A minibinder against a globin domain from Pseudomonadales

The binder covers a largely helical surface of its target, a globin domain-containing protein from Pseudomonadales. Aromatic, aliphatic and methionine side chains share this surface with histidines and charged residues, some of them on a connecting loop. The binder has 81 residues and three helices. All structures and binding outcomes here are computed predictions, with no measurement behind them.

Target sequence: MNHSELINLSLEQAVAALGDPTDPVFELMYTRHPELKEFLREDNSWQNYMIQEILQNLMAMSEDPSVALAIIRDMTQHHQMIGITAETFKGLYQALLDTIVPVLSGPLRDEMVTLWQDTINRINHSVDSAF

Starting binder sequence: SNFAKRNALGYYDPIQLYLIKVVKDDEDLKIAQSYMDEIMDLVLNNEIDFDFKSLMQSLLSMNTKEIIEKLKEVVEELKKQ

Co-folded model of the target and the binder:
């Protein structure tokens, strides 16, 4: 099974187990990076848009990693302009992984976990090298 | 085209988070977000090569009244294209 098919399978399993992962991902983010609580208002729909955007970036890593990494570095820089550190921003990808991996199952589980870990490691390396 | 679209969409989250951070009045926030949504619509629908980085940098030094006036000015400038 290719990387794109493994990502799609892992997302299908995540949706089946969790539905929209936004709340558990941001629960981890606010625990690990409590300064992000300053962005909480009565309407927090921005959290859903951010999850959708980083999922699109993760899917793009399986198609064209160099373009995907460039977009992720640009997003990191833009968030730094408003006071969100590169450490905090890349932590969103780790929080997503930490939310999804525990619910993965079946004969391809180890392959899916390895792919998620490798993808996040490549993102972290690219961000650490640039910032 | 595809690059311009991805560039515009990549600024949605950080600009929105900045507005949420600095615009404390809920009605003013709705006004600012409405102008920002219109900017995004004009840029995407007309495939404009817009400098979102310069816009964000300008907003970082502004108070709420200045932010709303700046976003309104940008909307009016984009409508002339």
């Amino acid at each position: 099974m290719n990387h794109s098919e493994l990502i799609n399978l892992s997302l299908e399993q995540a949706v089946a187990a969790l539905g929209d992962p936004t709340d558990p991902v941001f629960e981890l983010m606010y625990t690990r990076h409590p300064e992000l609580k300053e962005f909480l208002r009565e309407d927090n729909s921005w959290q859903n848009y951010m999850i959708q955007e980083i999922l699109q970036n993760l899917m793009a890593m399986s198609e064209d990693p160099s373009v995907a990494l460039a977009i992720i570095r640009d997003m990191t820089q833009h968030h730094q302009m408003i006071g969100i550190t590169a450490e905090t921003f890349k932590g969103l990808y780790q929080a997503l992984l930490d939310t999804i991996v525990p619910v993965l199952s079946g004969p391809l589980r180890d392959e899916m976990v390895t792919l998620w870990q490798d993808t996040i490691n490549r993102i972290n390396h690219s961000v650490d090298s640039a910032f | 085209s595809n690059f311009a679209k991805r560039n515009a969409l990549g600024y949605y989250d950080p600009i929105q988070l900045y507005l949420i951070k600095v615009v404390k009045d809920d009605e003013d926030l709705k006004i600012a977000q409405s102008y920002m949504d219109e900017i995004m619509d004009l840029v995407l629908n007309n495939e404009i090569d817009f400098d979102f980085k310069s816009l964000m940098q300008s907003l970082l030094s502004m108070n709420t009244k200045e932010i709303i006036e700046k976003l309104k000015e940008v909307v009016e400038e984009l409508k002339k294209q």

Each trial makes one or more substitutions in the binder and compares the variant with the reference, the best design so far. The starting design is the first reference.

Trial 1 makes I20E. In the binder's first helix, Ile20 rests against the target's Phe39, Arg41 and Trp46, and forms a backbone hydrogen bond to Arg41. The substitution is predicted to weaken binding greatly. No reliable bound arrangement emerges, probably because a carboxylate is costly to bury beside aromatic rings, even with an arginine nearby.

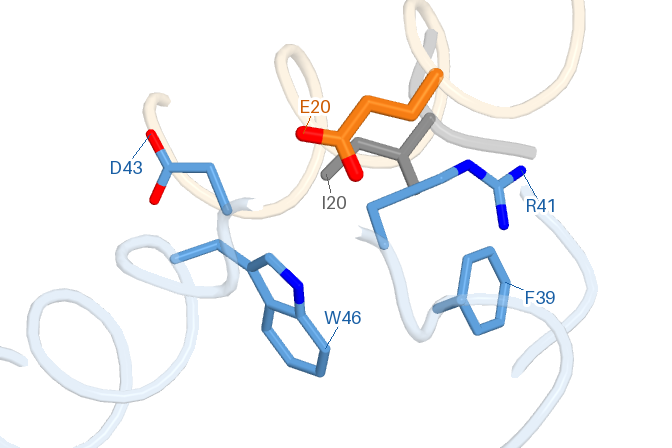
I20E near the target's Phe39, Arg41, Asp43 and Trp46, with the old side chain gray, the new one orange and target residues blue. Each close-up shows one of several predicted models, with close polar atoms joined by dashes; a bond that most other predictions lack is treated as absent in the text.

Trial 2 combines L9S+D25E. Leu9 in the first helix grazes the target's Glu53, and Asp25 in the following loop grazes Arg41. The variant is predicted to lose much of its affinity. It cannot be placed on the target with confidence, and such marginal starting contacts neither explain the loss nor show which substitution causes it.

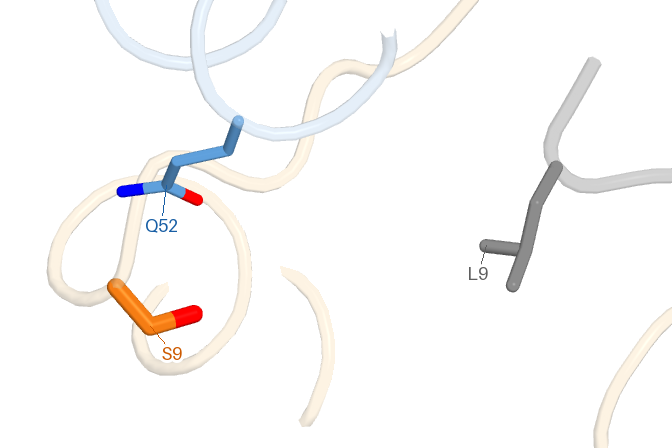
L9S near the target's Gln52, with the variant laid onto the earlier design's pose.

Trial 3 combines Y11E+L17F, both in the first helix. Tyr11 lies against the target's His78 and hydrogen bonds to it, while Leu17 sits among Phe39, Trp46 and Ile82. All told, the variant is expected to bind far more weakly. Phe17 additionally reaches His79 and Ile84, but Glu11 gives up His78 and approaches the like charge of Asp74. The binder's Met56 and Gln57 also leave the target's Met81. Repulsion, crowding by the larger ring, or both may outweigh the gains, which include a salt bridge from the binder's Lys53 to Asp74.

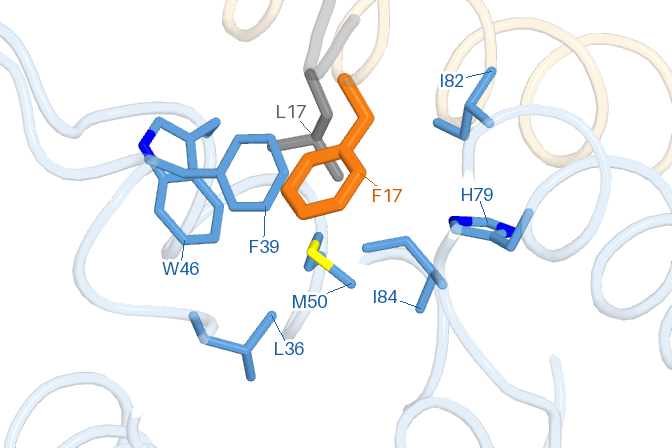
L17F among the target's Phe39, Trp46, Met50, His79, Ile82 and Ile84.

Trial 4 makes V23Q. Val23, in the loop after the binder's first helix, forms a backbone hydrogen bond to the target's Arg41. Given this substitution, the expected binding is greatly diminished. The complex has no dependable geometry. Glutamine could make the same backbone bond, so the cause may lie in how valine supports the loop.

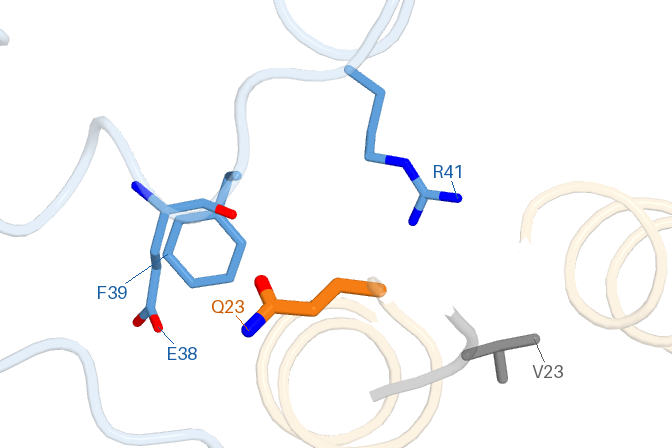
V23Q near the target's Glu38, Phe39 and Arg41, with the variant laid onto the earlier design's pose.

Trial 5 makes V23E, replacing the same valine whose backbone bonds to the target's Arg41. The binder bearing it falls far short of the reference in predicted binding. Again its placement is uncertain, despite the possibility of pairing with the arginine. Neutral and charged replacements fare alike, which suggests a need for a compact, nonpolar side chain.

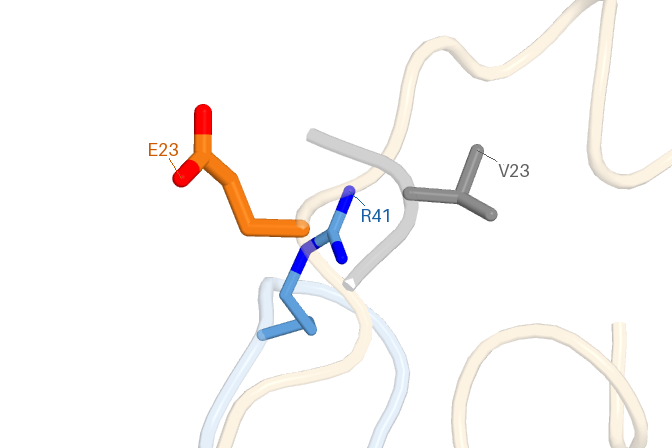
V23E near the target's Arg41, with the variant laid onto the earlier design's pose.

Trial 6 combines K24D+M56E. Lys24 in the loop has a backbone hydrogen bond to the target's Arg41, and Met56 in the third helix leans on Met81 and Ile82. The pair is predicted to weaken binding. Asp24 only brushes Arg41, while Glu56 exchanges its nonpolar contacts for a hydrogen bond to His78. That bond may not repay what is lost at the two sites.

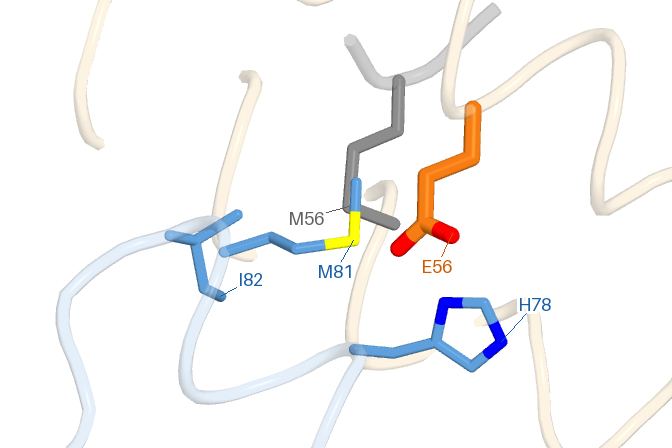
M56E near the target's His78, Met81 and Ile82.

Trial 7 combines D13E+L17Y in the first helix. Asp13 touches the target's Met50 and lies near the like charge of Glu53, while Leu17 contacts Phe39, Trp46 and Ile82. The variant suffers a large loss of predicted affinity. No convincing complex forms in the calculation. Glutamate keeps the negative charge, and tyrosine brings bulk and a hydroxyl into a mostly nonpolar site, so either could be responsible.

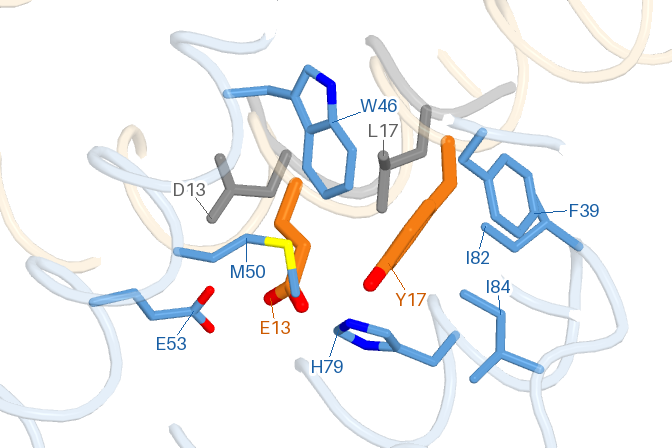
D13E+L17Y near the target's Phe39, Trp46, Met50, Glu53, His79 and Ile82.

Trial 8 combines D13V+L17Y, again replacing the aspartate beside the target's Met50 and Glu53 and the leucine against Phe39, Trp46 and Ile82. Taken together, the substitutions give far weaker modelled binding. The binder's position remains unresolved even without the charge at position 13. Suspicion falls on the shared Tyr17, although valine, which suits helices poorly, could carry its own cost.

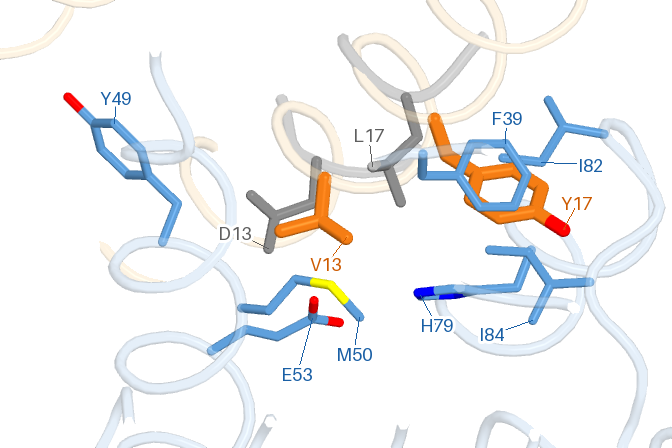
D13V+L17Y near the target's Phe39, Tyr49, Met50, Glu53, His79 and Ile82.

Trial 9 combines L17F+Y18H. Both original residues touch the target's Ile82, and Leu17 also meets Phe39 and Trp46. With this pair, the expected binding is much reduced. Phe17 extends to Met50, His79 and Ile84, while His18 scarcely reaches Ile82. Every variant with an aromatic residue at position 17 fares badly, suggesting that leucine fits the space better, though none tests that substitution alone.

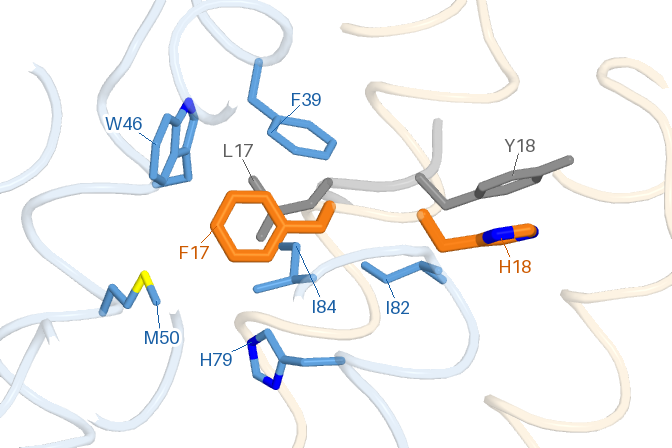
L17F+Y18H near the target's Phe39, Trp46, Met50, His79, Ile82 and Ile84.

Trial 10 makes Q57E in the third helix, where Gln57 lies against the target's Met81. The binder bearing it is predicted to perform much like the reference. Glu57 keeps the contact, presumably because its shape is so similar. The binder's Arg6 loses touch with the target's Ile71 at no evident cost. The starting design remains the reference.

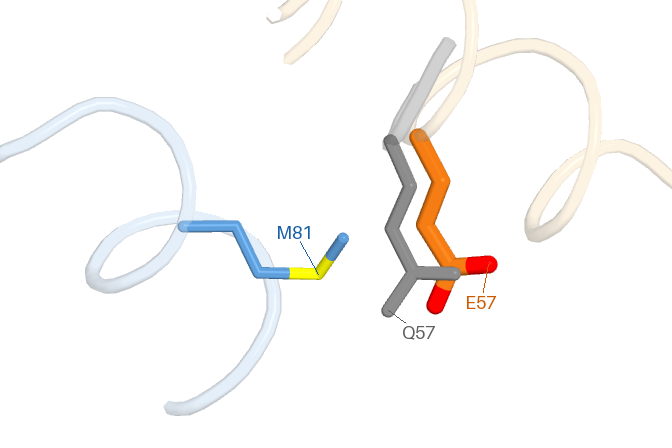
Q57E beside the target's Met81.

Trial 11 combines D13S+P14L in the first helix. Asp13 touches the target's Met50 close to Glu53, and Pro14 meets His78 and His79. The pair is predicted to strengthen binding. Ser13 stays against Met50 and hydrogen bonds to the backbone of Trp46 and Met50, while Leu14 keeps the histidines and adds Met75 and Ile82. Elsewhere, the binder's Phe3 and Leu9 gain contacts, while Ile20 leaves Trp46 and Val23 loses its backbone bond to Arg41. Relief of repulsion, new hydrogen bonds and fuller nonpolar packing could all contribute, and the two substitutions cannot be separated. This variant becomes the reference.

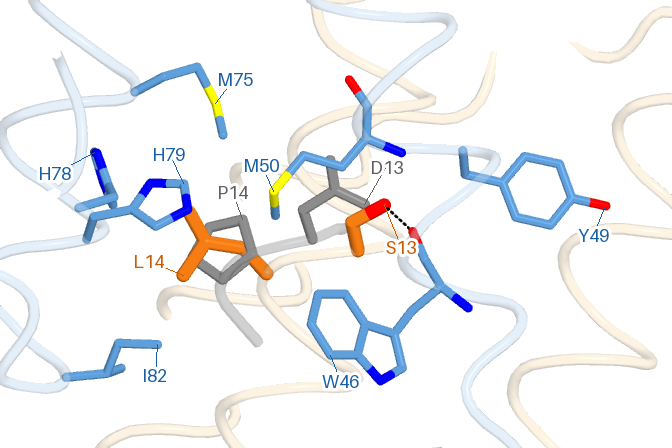
D13S+P14L near the target's Trp46, Tyr49, Met50, Met75, His78, His79 and Ile82.

Trial 12 makes D37H in the second helix, where Asp37 lies close to the like charge of the target's Asp43. The variant gains predicted affinity. His37 rests against Asp43 and hydrogen bonds to both it and Ser45, so a repulsive neighbor has probably become a complementary one. The binder's Lys30 also forms a salt bridge with Glu42, its Leu29 meets Arg41, and its Ile20 returns to Trp46. The new reference carries D13S+P14L+D37H.

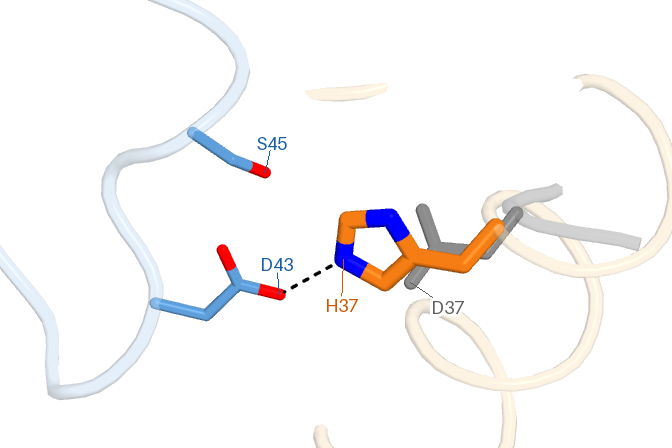
D37H beside the target's Asp43 and Ser45.

Trial 13 combines Y12F+M56F. Tyr12 in the first helix lies against the target's Tyr49, while Met56 has no persistent target contact in this reference. Overall, the variant is expected to bind about as well. Phe12 keeps Tyr49, suggesting that the ring matters more than the hydroxyl, and Phe56 reaches His78. Gains may be offset by losses, including the bond from the binder's Ser13 to the backbone of Met50. Neither substitution is kept.

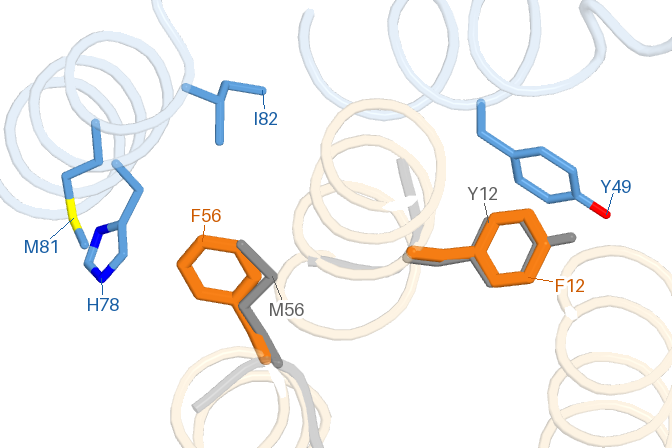
Y12F+M56F near the target's Tyr49, His78, Met81 and Ile82.

Trial 14 combines N2R+L14V. Asn2, in the binder's opening loop, has no lasting target contact, while Leu14 touches Met75, His78, His79 and Ile82. Given these substitutions, the expected binding is essentially unaltered. Arg2 likewise finds no regular partner, and Val14 retains the contacts except for Ile82. A smaller branched side chain apparently suffices here, but the reference stays.

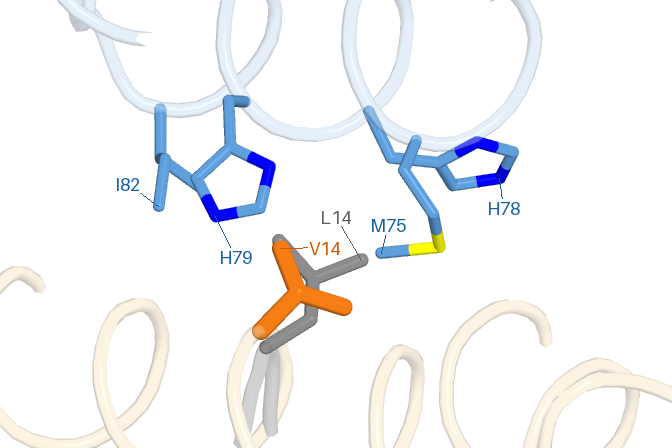
L14V near the target's Met75, His78, His79 and Ile82.

Trial 15 combines N7Y+K30D. Asn7 in the opening loop touches the target's Ile71 and Met75, and Lys30 in the second helix forms the salt bridge with Glu42. The binder bearing the pair falls well below the reference in computed binding, a large loss. Tyr7 keeps only Ile71, and Asp30 has no stable partner. Reversing a charge that faces an acidic loop is a plausible cause, though the bulky tyrosine may also contribute.

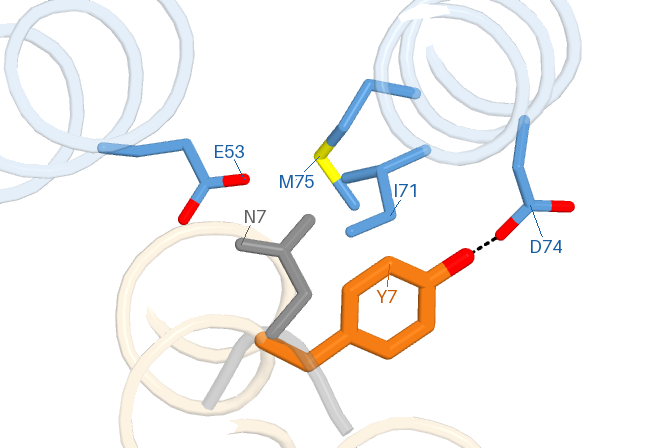
N7Y near the target's Glu53, Ile71, Asp74 and Met75.

Trial 16 makes S58L in the third helix, where Ser58 makes no sustained contact with the target. The substitution is predicted to leave binding about as it is. Leu58 also stays clear of the target, so its added nonpolar surface probably has nothing to engage. It is not carried forward.

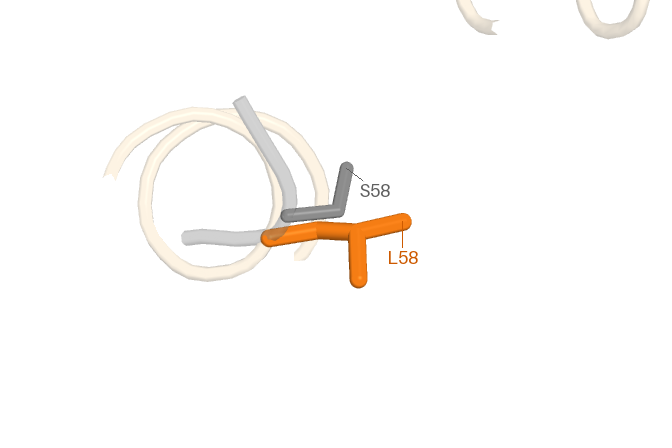
S58L, with no target residue close enough to be drawn.

The best design overall is the one from trial 12, carrying D13S+P14L+D37H. Its predicted binding is far better than that of the starting design, and its interface is modelled with confidence.

Final binder sequence: SNFAKRNALGYYSLIQLYLIKVVKDDEDLKIAQSYMHEIMDLVLNNEIDFDFKSLMQSLLSMNTKEIIEKLKEVVEELKKQ

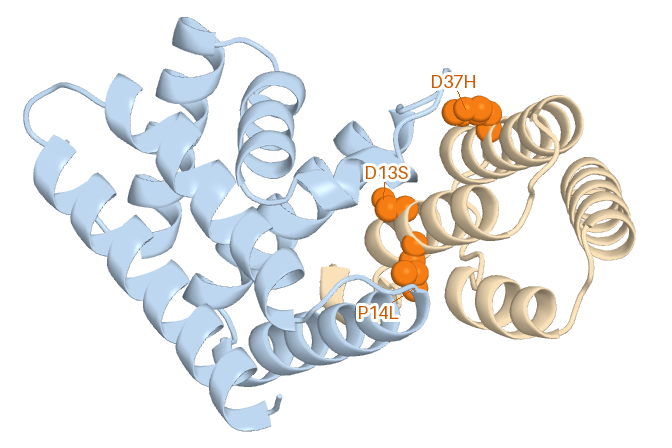
The whole final complex, with the target pale blue, the binder pale orange and the side chains that differ from the start as orange spheres.

The predictions favor a binder whose first helix carries the interface with well-fitted nonpolar side chains. Leu17 and Ile20 cover the target's Phe39 and Trp46, with Leu17 and Tyr18 also meeting Ile82. Leucine or valine at position 14 suits Met75, His78 and His79. Tyr11 lies against His78 and hydrogen bonds to Asp74, while an aromatic ring at position 12 meets Tyr49. A small hydrogen-bonding serine at position 13 suits the target backbone at Trp46 and Met50.

Around this core, the predictions favor partners for the target's acidic residues: histidine at binder position 37 for Asp43, and lysines at 30 and 21 for Glu42 and Glu38. Val23 is best retained, whereas positions 2, 57 and 58 appear tolerant of the substitutions tried. The predictions disfavor a charge at position 20 and long polar side chains at 23. On the less direct evidence of paired substitutions, they also disfavor aromatic rings at 17 and acidic residues at 11, 13 and 30, where the target already presents negative charge.